# Reading an antibody interface on a Lokiarchaeota UPF0033 protein

The surface this binder covers is a stretch of β-strands, flanked by helices and loops, on a UPF0033 domain-containing protein from a Candidatus Lokiarchaeota archaeon. The binder is an antibody Fv. Every structure and binding outcome here is a prediction, with no laboratory measurement behind it.

Target sequence: MRLEEMNEIPNYVDLTCTNLMLKLKINLKKLGEGKVLEFYSNREQFDNIKKPFSKNGYQIEANQVDDNKYHIRIGKK

Starting design: VH: EVQLVESGGGLVQPGGSLRLSCAASGFTIYRSDMHWVRQAPGKGLEWVARIIPNLGVTRYADSVKGRFTISADTSKNTAYLQMNSLRAEDTAVYYCSRKGLSFSPGSYVWGQGTLVTVSS VL: DIQMTQSPSSLSASVGDRVTITCRASQDDNLEVAWYQQKPGKAPKLLIYSDDNLQSGVPSRFSGSRSGTDFTLTISSLQPEDFATYYCQQTFKVPFTFGQGTKVEIK

The two are predicted to dock like this:
């Protein structure tokens, strides 16, 4: 197993909602066509980002992976 | 190219045990969200268990907790469902599936299913 | 646990009809729902993910929507190959429960 084949999904569970929103806005502007931004969030963070990004032309999908930990995927529509 | 193949189904008596295998090809299961879903004859789909191997996360439906164990051997790229203390109501076709990224073709992958019959 | 109550359990419709299948979640928990088609002897096939997003390769006559805890699959003009059983599944929160299924029969 080569280390370059094991991309780590960033864990943002401990970020404030404000810092998460800023980080996402920056990273999504840089996101290429067909690419997906992935990270872990807590429930409150997901609830706060779902509607704003969905209304701004993004697809957002989430599923629970652990207690108060959700795998989030965001891509451009 | 992306494929899941279940095996290990068969006829077993109540109280018996059986281990199902789900061999994956075309992707690695290490970071995959792997699931078992079953369907009793003439009935609907029932979610059974999930594993995310790299996170060490397992979860089970209440109907199988304490009796079934989901596991993965990443070196063989294979997921398993160990079924103990089997009951007649466990009779079903068991599907292995990968819940994938929704933005690409083939992100959700299902195997063909393997039949488990629990009968005297 | 979140129960998904699917209705109707079966329906008969003619080719060309608009078909609507509803799935109701027992709790308003900001859920995400997927829709599957299953033909006899086959594994389920994903049609719709995250309530209203069409899976690649699925015909555009299929669509999904939500209103609160009510999730809907619509087939705008039923075709002969749509003769199948349809399931909803909430895909957000453990346990990932399925609806009971809706059998669509062509008359």
């Amino acid at each position: 197993m080569r280390l370059e084949e094991m991309n780590e999904i960033p864990n943002y569970v401990d970020l404030t909602c404000t810092n998460l929103m800023l980080k996402l806005k920056i990273n999504l502007k840089k996101l290429g066509e067909g690419k997906v931004l992935e990270f872990y969030s807590n429930r409150e963070q997901f609830d706060n980002i779902k509607k704003p990004f969905s209304k701004n032309g993004y697809q957002i999908e989430a599923n629970q992976v652990d207690d108060n930990k959700y795998h989030i995927r965001i891509g451009k529509k | 190219e992306v494929q899941l193949v279940e095996s290990g189904g068969g006829l077993v008596q109540p109280g018996g045990s059986l281990r199902l295998s789900c061999a994956a090809s075309g992707f690695t299961i290490y970071r995959s969200d792997m699931h078992w879903v079953r369907q009793a004859p003439g009935k609907g789909l029932e979610w059974v268990a999930r594993i995310i191997p790299n996170l060490g996360v397992t979860r089970y439906a209440d109907s199988v907790k304490g009796r079934f164990t989901i596991s993965a051997d990443t070196s063989k790229n294979t997921a398993y469902l160990q079924m103990n203390s089997l009951r007649a109501e466990d009779t079903a076709v068991y599907y292995c599936s990968r819940k994938g990224l929704s933005f690409s073709p083939g992100s959700y992958v299902w195997g063909q299913g393997t039949l488990v019959t629990v009968s005297s | 646990d979140i129960q998904m109550t699917q209705s109707p359990s079966s329906l008969s419709a003619s080719v060309g009809d608009r078909v609507t299948i509803t799935c109701r979640a027992s709790q308003d928990d900001n859920l995400e729902v997927a829709w599957y088609q299953q033909k006899p002897g086959k594994a389920p096939k994903l049609l719709i993910y995250s309530d209203d997003n069409l899976q690649s390769g699925v015909p555009s006559r299929f669509s999904g929507s939500r209103s609160g805890t009510d999730f809907t699959l619509t087939i705008s003009s039923l075709q002969p190959e749509d003769f199948a059983t349809y399931y909803c599944q909430q895909t957000f929160k453990v346990p990932f429960t399925f609806g009971q299924g809706t059998k669509v029969e062509i008359k």

Heavy-chain residues carry the prefix H:, light-chain residues carry L:, and target residues have none. Numbering runs sequentially along each chain and follows no antibody scheme. Each variant is compared with its parent, the best design so far.

At the start, the heavy-chain loops touch M6, Y40 and the strand residues around R73. The light chain meets the helix bearing R43, F46 and D47, along with the strand from Q59 to Q64.

## 1. H:Y30R and H:Y108S

How does the variant with H:Y30R and H:Y108S bind compared with the parent? It is predicted to bind about as well. In CDR-H1, the tyrosine lies against M6, whereas the arginine rests on E5. In CDR-H3, H:Y108 only grazes E61, and serine makes no lasting contact. H:R31 gains a salt bridge to E38 while contacts with I74 and A62 lapse, so gains and losses may cancel. Neither substitution is kept.

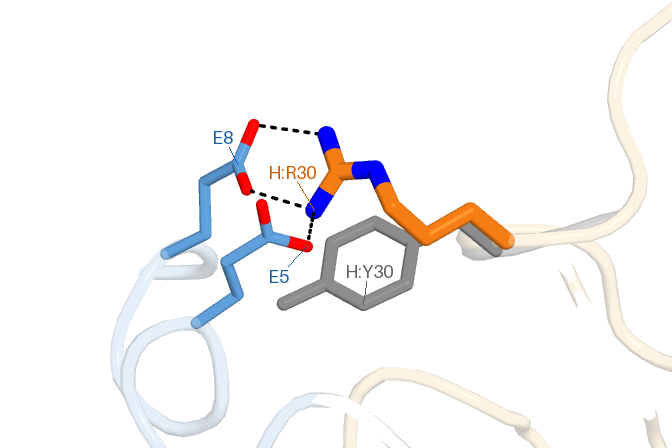
H:Y30R near E5 and E8, with the old binder laid onto the new pose, the old side chain gray, the new one orange and target residues blue. Each close-up shows one of several predicted models, with close polar atoms joined by dashes; the text follows the consensus of the predictions, so the two can differ.

## 2. H:L101S

Where does H:L101S land relative to the parent? Above it, by prediction. This CDR-H3 position touches R73 with either side chain, so the contacts do not explain the gain. A small polar residue may simply sit more comfortably than leucine beside a charged arginine. This variant becomes the parent.

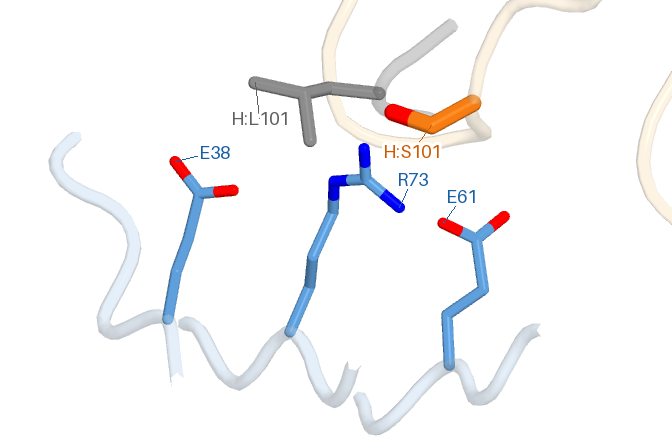
H:L101S with E38, E61 and R73.

## 3. L:N30H and L:E32F

Are L:N30H and L:E32F bad news for binding? No, predicted binding rises. Both sit in CDR-L1. L:N30 touches F46 and hydrogen-bonds to K50; histidine lies against both and bonds to D47. L:E32 holds a negative charge close to E61, whereas phenylalanine spreads over F46, I60, E61 and A62.

Relief of that repulsion and fuller packing are both plausible causes, though this pair cannot tell us which substitution matters. Both are carried forward.

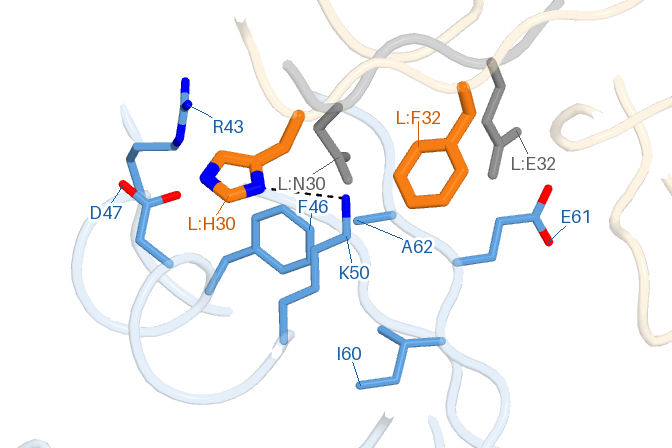
L:N30H and L:E32F with F46, D47, K50, I60, E61 and A62.

## 4. H:R31N and L:F32K

Is the variant with H:R31N and L:F32K worth synthesizing for tighter binding? No, it is predicted to bind worse. In CDR-H1, H:R31 forms a salt bridge with E8 and hydrogen bonds to the backbone of E4 and N7; the shorter asparagine merely brushes E5. Lysine at L:32 gives up the ring's broad contact and scarcely reaches I60, forming no salt bridge with E61. Either loss could be responsible, and the parent stays.

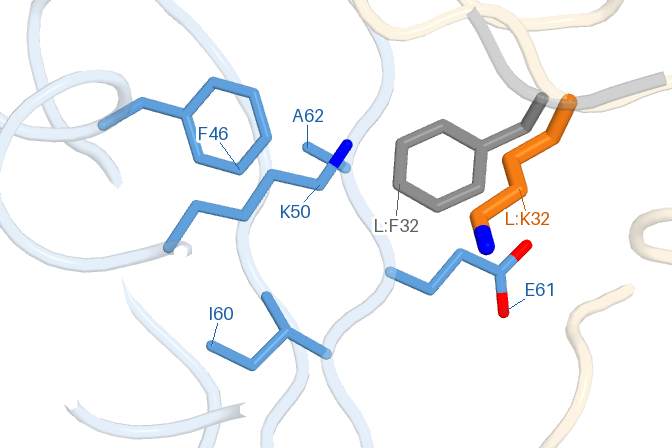
L:F32K with F46, K50, I60, E61 and A62.

## 5. H:V57E

How does H:V57E compare with the parent? Its modelled binding is much the same. The CDR-H2 valine touches D66, while glutamate leans on V65 and brings its charge near D66. New contacts from H:R31 to I9 and from H:D33 to N63 may offset that repulsion. The substitution is not kept.

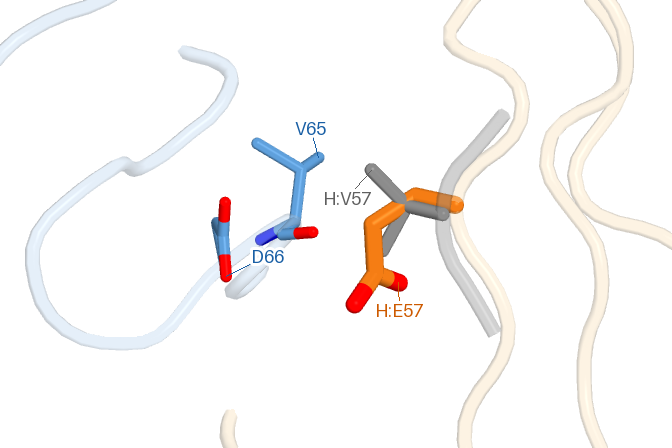
H:V57E with V65 and D66.

## 6. L:F92W

Where does L:F92W fall relative to the parent? Below it, in the prediction. In CDR-L3, L:F92 nestles among R43, F46, A62 and Y70, and its backbone hydrogen-bonds to that of Q64. Tryptophan keeps all of this and adds N63, so the contacts offer no clear reason for the drop. The larger ring may crowd the site. Phenylalanine stays.

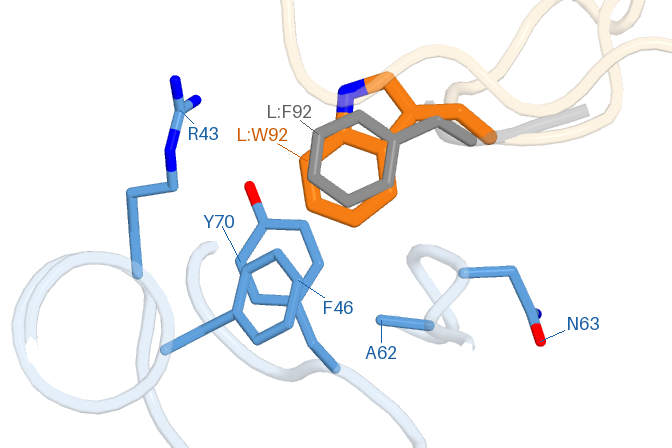
L:F92W with R43, F46, A62, N63 and Y70.

## 7. L:F96H

Does L:F96H spell trouble for binding? No, the predicted effect is neutral. The CDR-L3 phenylalanine only skims Q64, and histidine has no steady partner on the target. H:R50 gains a hydrogen bond to N63 as a few packing contacts fade elsewhere. The position seems peripheral, and the parent is unchanged.

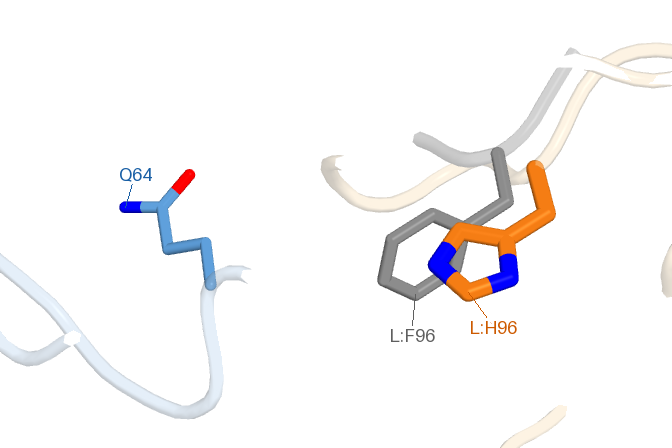
L:F96H with Q64.

## 8. L:H30N and L:V94A

Would L:H30N with L:V94A be worth making for a tighter hold? Probably not; computed binding looks unchanged. Restoring asparagine keeps the hydrogen bond to D47 but loses the packing against F46 and K50. In CDR-L3, alanine gives up both of the valine's contacts with Q64, a backbone hydrogen bond and a packing contact.

Neither substitution is kept. The result hints that L:E32F contributes more than L:N30H to variant 3, though the change at L:94 clouds the comparison.

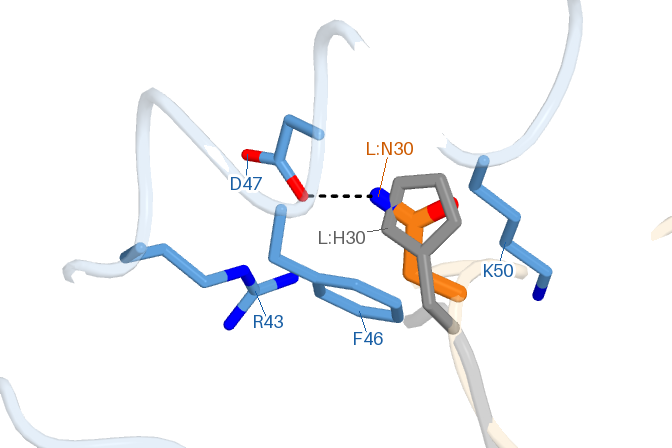
L:H30N with R43, F46, D47 and K50.

## 9. L:F92L

How does L:F92L bind next to the parent? About equally, the prediction says. Leucine retains F46, A62, Y70 and the backbone bond to Q64, letting go of R43, which gains a hydrogen bond from the backbone of L:D29. This hydrophobic site apparently needs no aromatic ring. The parent stays as it is.

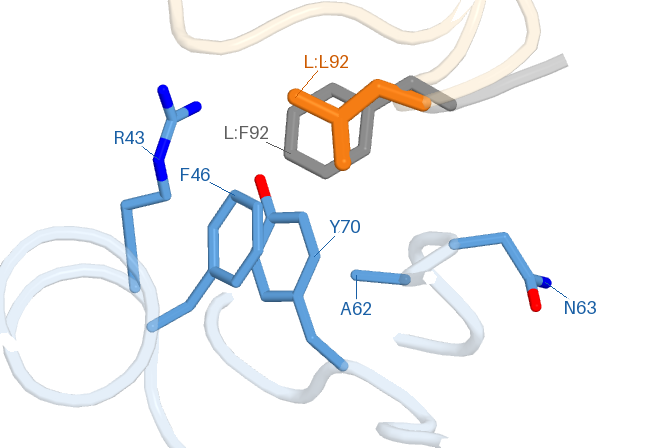
L:F92L with R43, F46, A62, N63 and Y70.

## 10. H:R31D and H:F103M

Where do H:R31D and H:F103M place the design? Below the parent in predicted binding. Aspartate loses the arginine's bonds to E4, N7 and E8 and makes only glancing contact with N7. In CDR-H3, methionine covers V36, Q59, R73 and I74 as phenylalanine does, trading G75 for I60.

Both variants that remove H:R31 fare worse, which suggests that this acidic region favors a long, positive side chain. Each carries a second substitution, however, so the cause is not isolated. This pair is dropped.

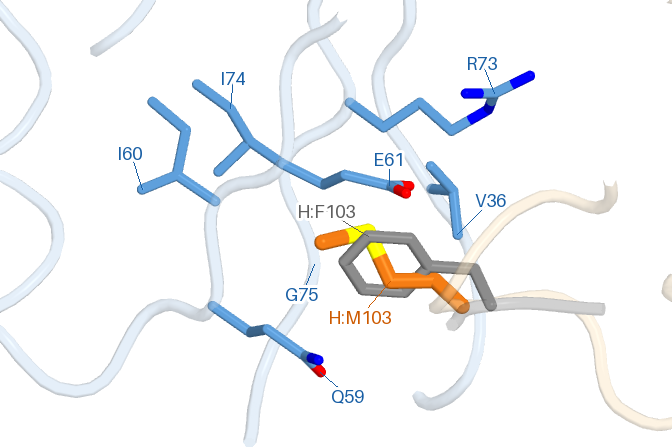
H:F103M with V36, Q59, I60, E61, R73, I74 and G75.

## 11. L:F32Y

Is L:F32Y bad for binding? No, it is predicted to make little difference. Tyrosine stays against E61 and A62, loses F46, and hydrogen-bonds to the backbone of I60 and A62. Polar bonds seem to replace some hydrophobic contact in an even exchange. The parent keeps phenylalanine.

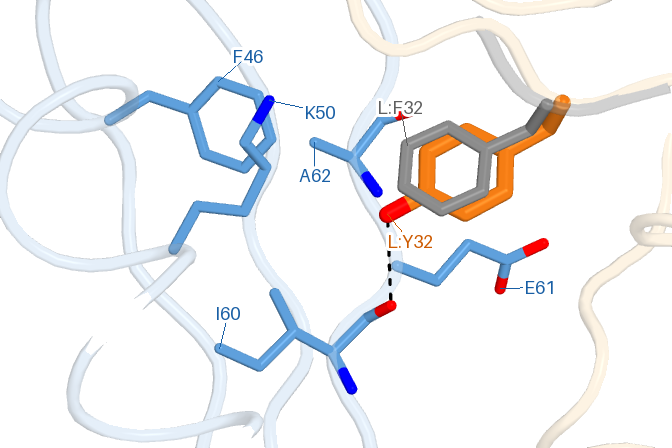
L:F32Y with F46, K50, I60, E61 and A62.

## 12. L:F32Q

Does L:F32Q merit synthesis if we want tighter binding? Probably not, as predicted binding holds level. Glutamine makes only faint contact with E61 and A62, so the ring's broad packing appears dispensable. Phenylalanine, tyrosine and glutamine are all uncharged, which suggests that removing the glutamate beside E61 matters more in variant 3 than adding a ring. The substitution is not kept.

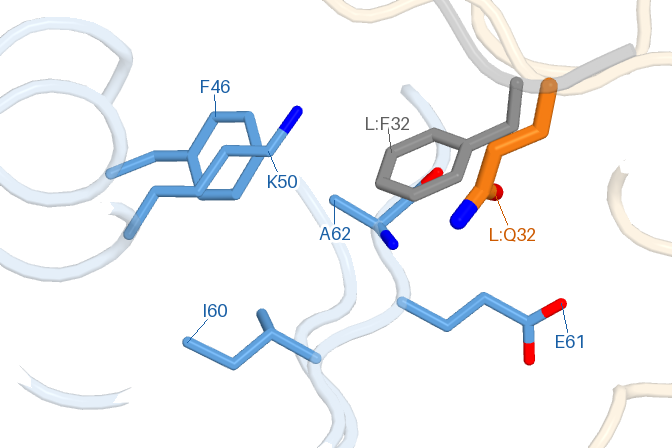
L:F32Q with F46, K50, I60, E61 and A62.

## 13. H:K99I

How does H:K99I bind relative to the parent? Much as the parent does, by computation. The CDR-H3 lysine forms a salt bridge with E61 and touches N63, but it also sits near the positive R73. Isoleucine has no stable target contact. Losing an attraction and a repulsion together may balance out, and new contacts from H:T28 to M1 and E5 could help. Lysine remains.

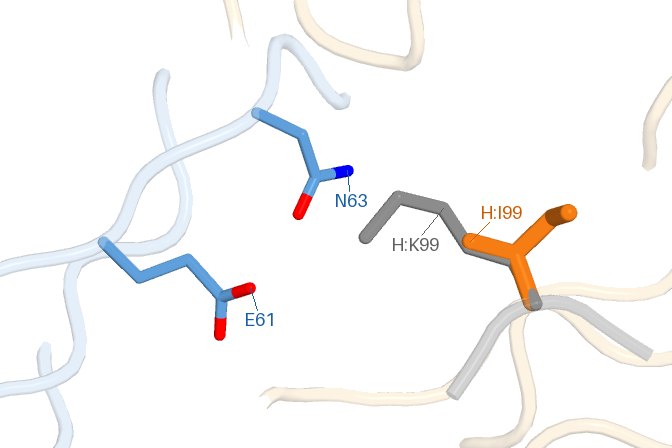
H:K99I with E61 and N63.

## 14. H:V57A

Where does H:V57A stand against the parent? Its predicted binding is higher. Alanine gives up the valine's contact with D66 and hardly touches V65, so its own contacts do not account for the gain. Over in CDR-H1, H:T28 now meets M1, while H:R31 reaches I9 and forms a salt bridge with E38. A small side chain may let the heavy chain settle in a way that valine and glutamate do not. This variant becomes the parent.

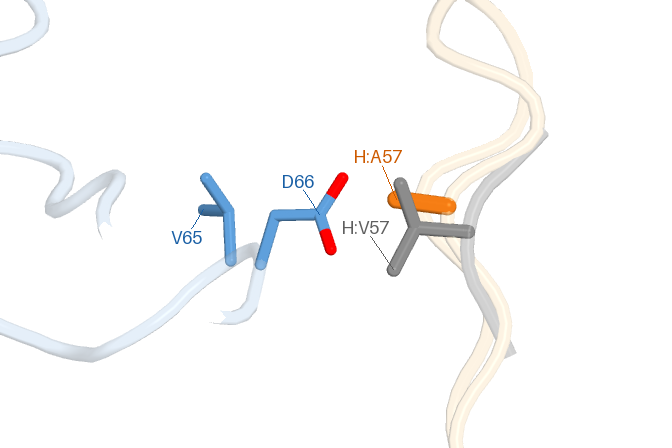
H:V57A with V65 and D66.

## 15. H:I52L

Is H:I52L a setback for binding? No, the predicted effect is neutral. Both isomers rest against V65 from CDR-H2, as suits a hydrophobic partner. Polar contacts to R73 and Y40 appear elsewhere while some packing on V65 and N63 disappears, with no evident net benefit. Isoleucine stays.

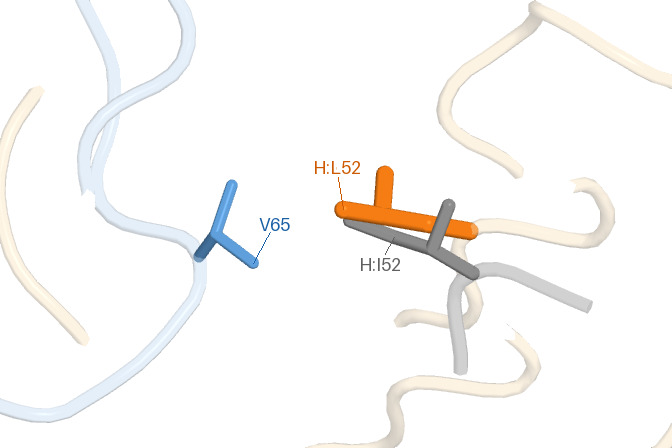
H:I52L with V65.

## 16. H:D33H and L:F92L

Is the variant with H:D33H and L:F92L worth synthesizing? Likely yes, since it is predicted to bind more tightly. In CDR-H1, aspartate hydrogen-bonds to N63, whereas histidine lies against N63 and H71 and hydrogen-bonds to H71. Leucine at L:92 again keeps every contact but R43. Elsewhere, H:R98 gains a salt bridge to E5, and H:S101 swaps its contact with R73 for a hydrogen bond to E38.

Because L:F92L alone is neutral on an earlier parent, histidine is the likelier contributor, though the two may act together. Both are carried forward.

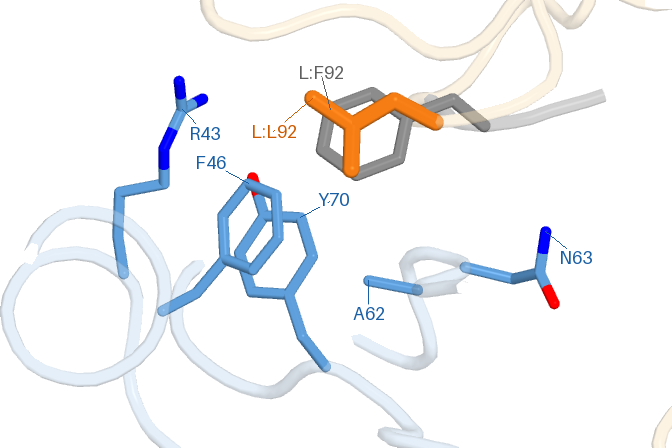
L:F92L with R43, F46, A62, N63 and Y70.

## 17. H:L-chain framework substitution L:Y49L

How does L:Y49L bind compared with the parent? It is predicted to be on par. The framework tyrosine hydrogen-bonds to Q59, which the leucine side chain cannot do; it rests against E61 instead. That hydrogen bond seems replaceable, but nothing is gained, and tyrosine stays.

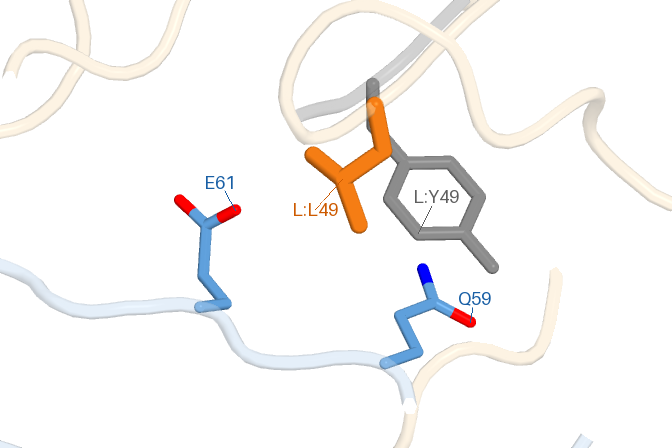
L:Y49L with Q59 and E61.

## The resulting design

The best design is variant 16, which carries H:D33H, H:V57A, H:L101S, L:N30H, L:E32F and L:F92L. It is predicted to bind far better than the starting design, and its interface is modelled with confidence.

Final design: VH: EVQLVESGGGLVQPGGSLRLSCAASGFTIYRSHMHWVRQAPGKGLEWVARIIPNLGATRYADSVKGRFTISADTSKNTAYLQMNSLRAEDTAVYYCSRKGSSFSPGSYVWGQGTLVTVSS VL: DIQMTQSPSSLSASVGDRVTITCRASQDDHLFVAWYQQKPGKAPKLLIYSDDNLQSGVPSRFSGSRSGTDFTLTISSLQPEDFATYYCQQTLKVPFTFGQGTKVEIK

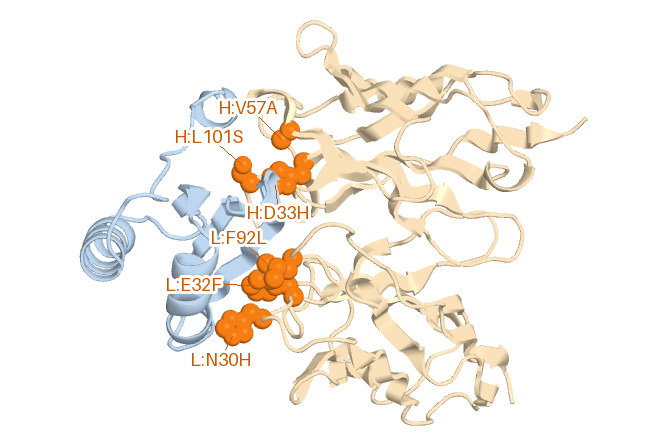
The whole final complex, with the target pale blue, the binder pale orange and side chains that differ from the start as orange spheres.

## What this target wants

On the light-chain side, the predictions favor a medium-sized hydrophobic residue, leucine or phenylalanine, at L:92. It sits against F46, A62 and Y70 while its backbone pairs with Q64. Beside E61, they favor an uncharged residue at L:32, with phenylalanine, tyrosine and glutamine all serving. L:D29 pairs with R43, and either histidine or asparagine at L:30 can bond to D47.

On the heavy-chain side, they favor keeping arginine at H:31, where it reaches the backbone of the N-terminal segment and the charge of E38. They also favor small residues at H:57 and H:101, and probably histidine at H:33 against N63 and H71. H:F103 covers V36, Q59 and R73 and H:R59 pairs with D66 and D67, though neither is tested alone.

The predictions argue against tryptophan at L:92. With less certainty, because the evidence comes from paired substitutions, they also argue against either charge at L:32 and against asparagine or aspartate at H:31. Extra contact is a poor guide here: tryptophan touches more of the target and lowers predicted binding, while alanine at H:57 touches less and raises it.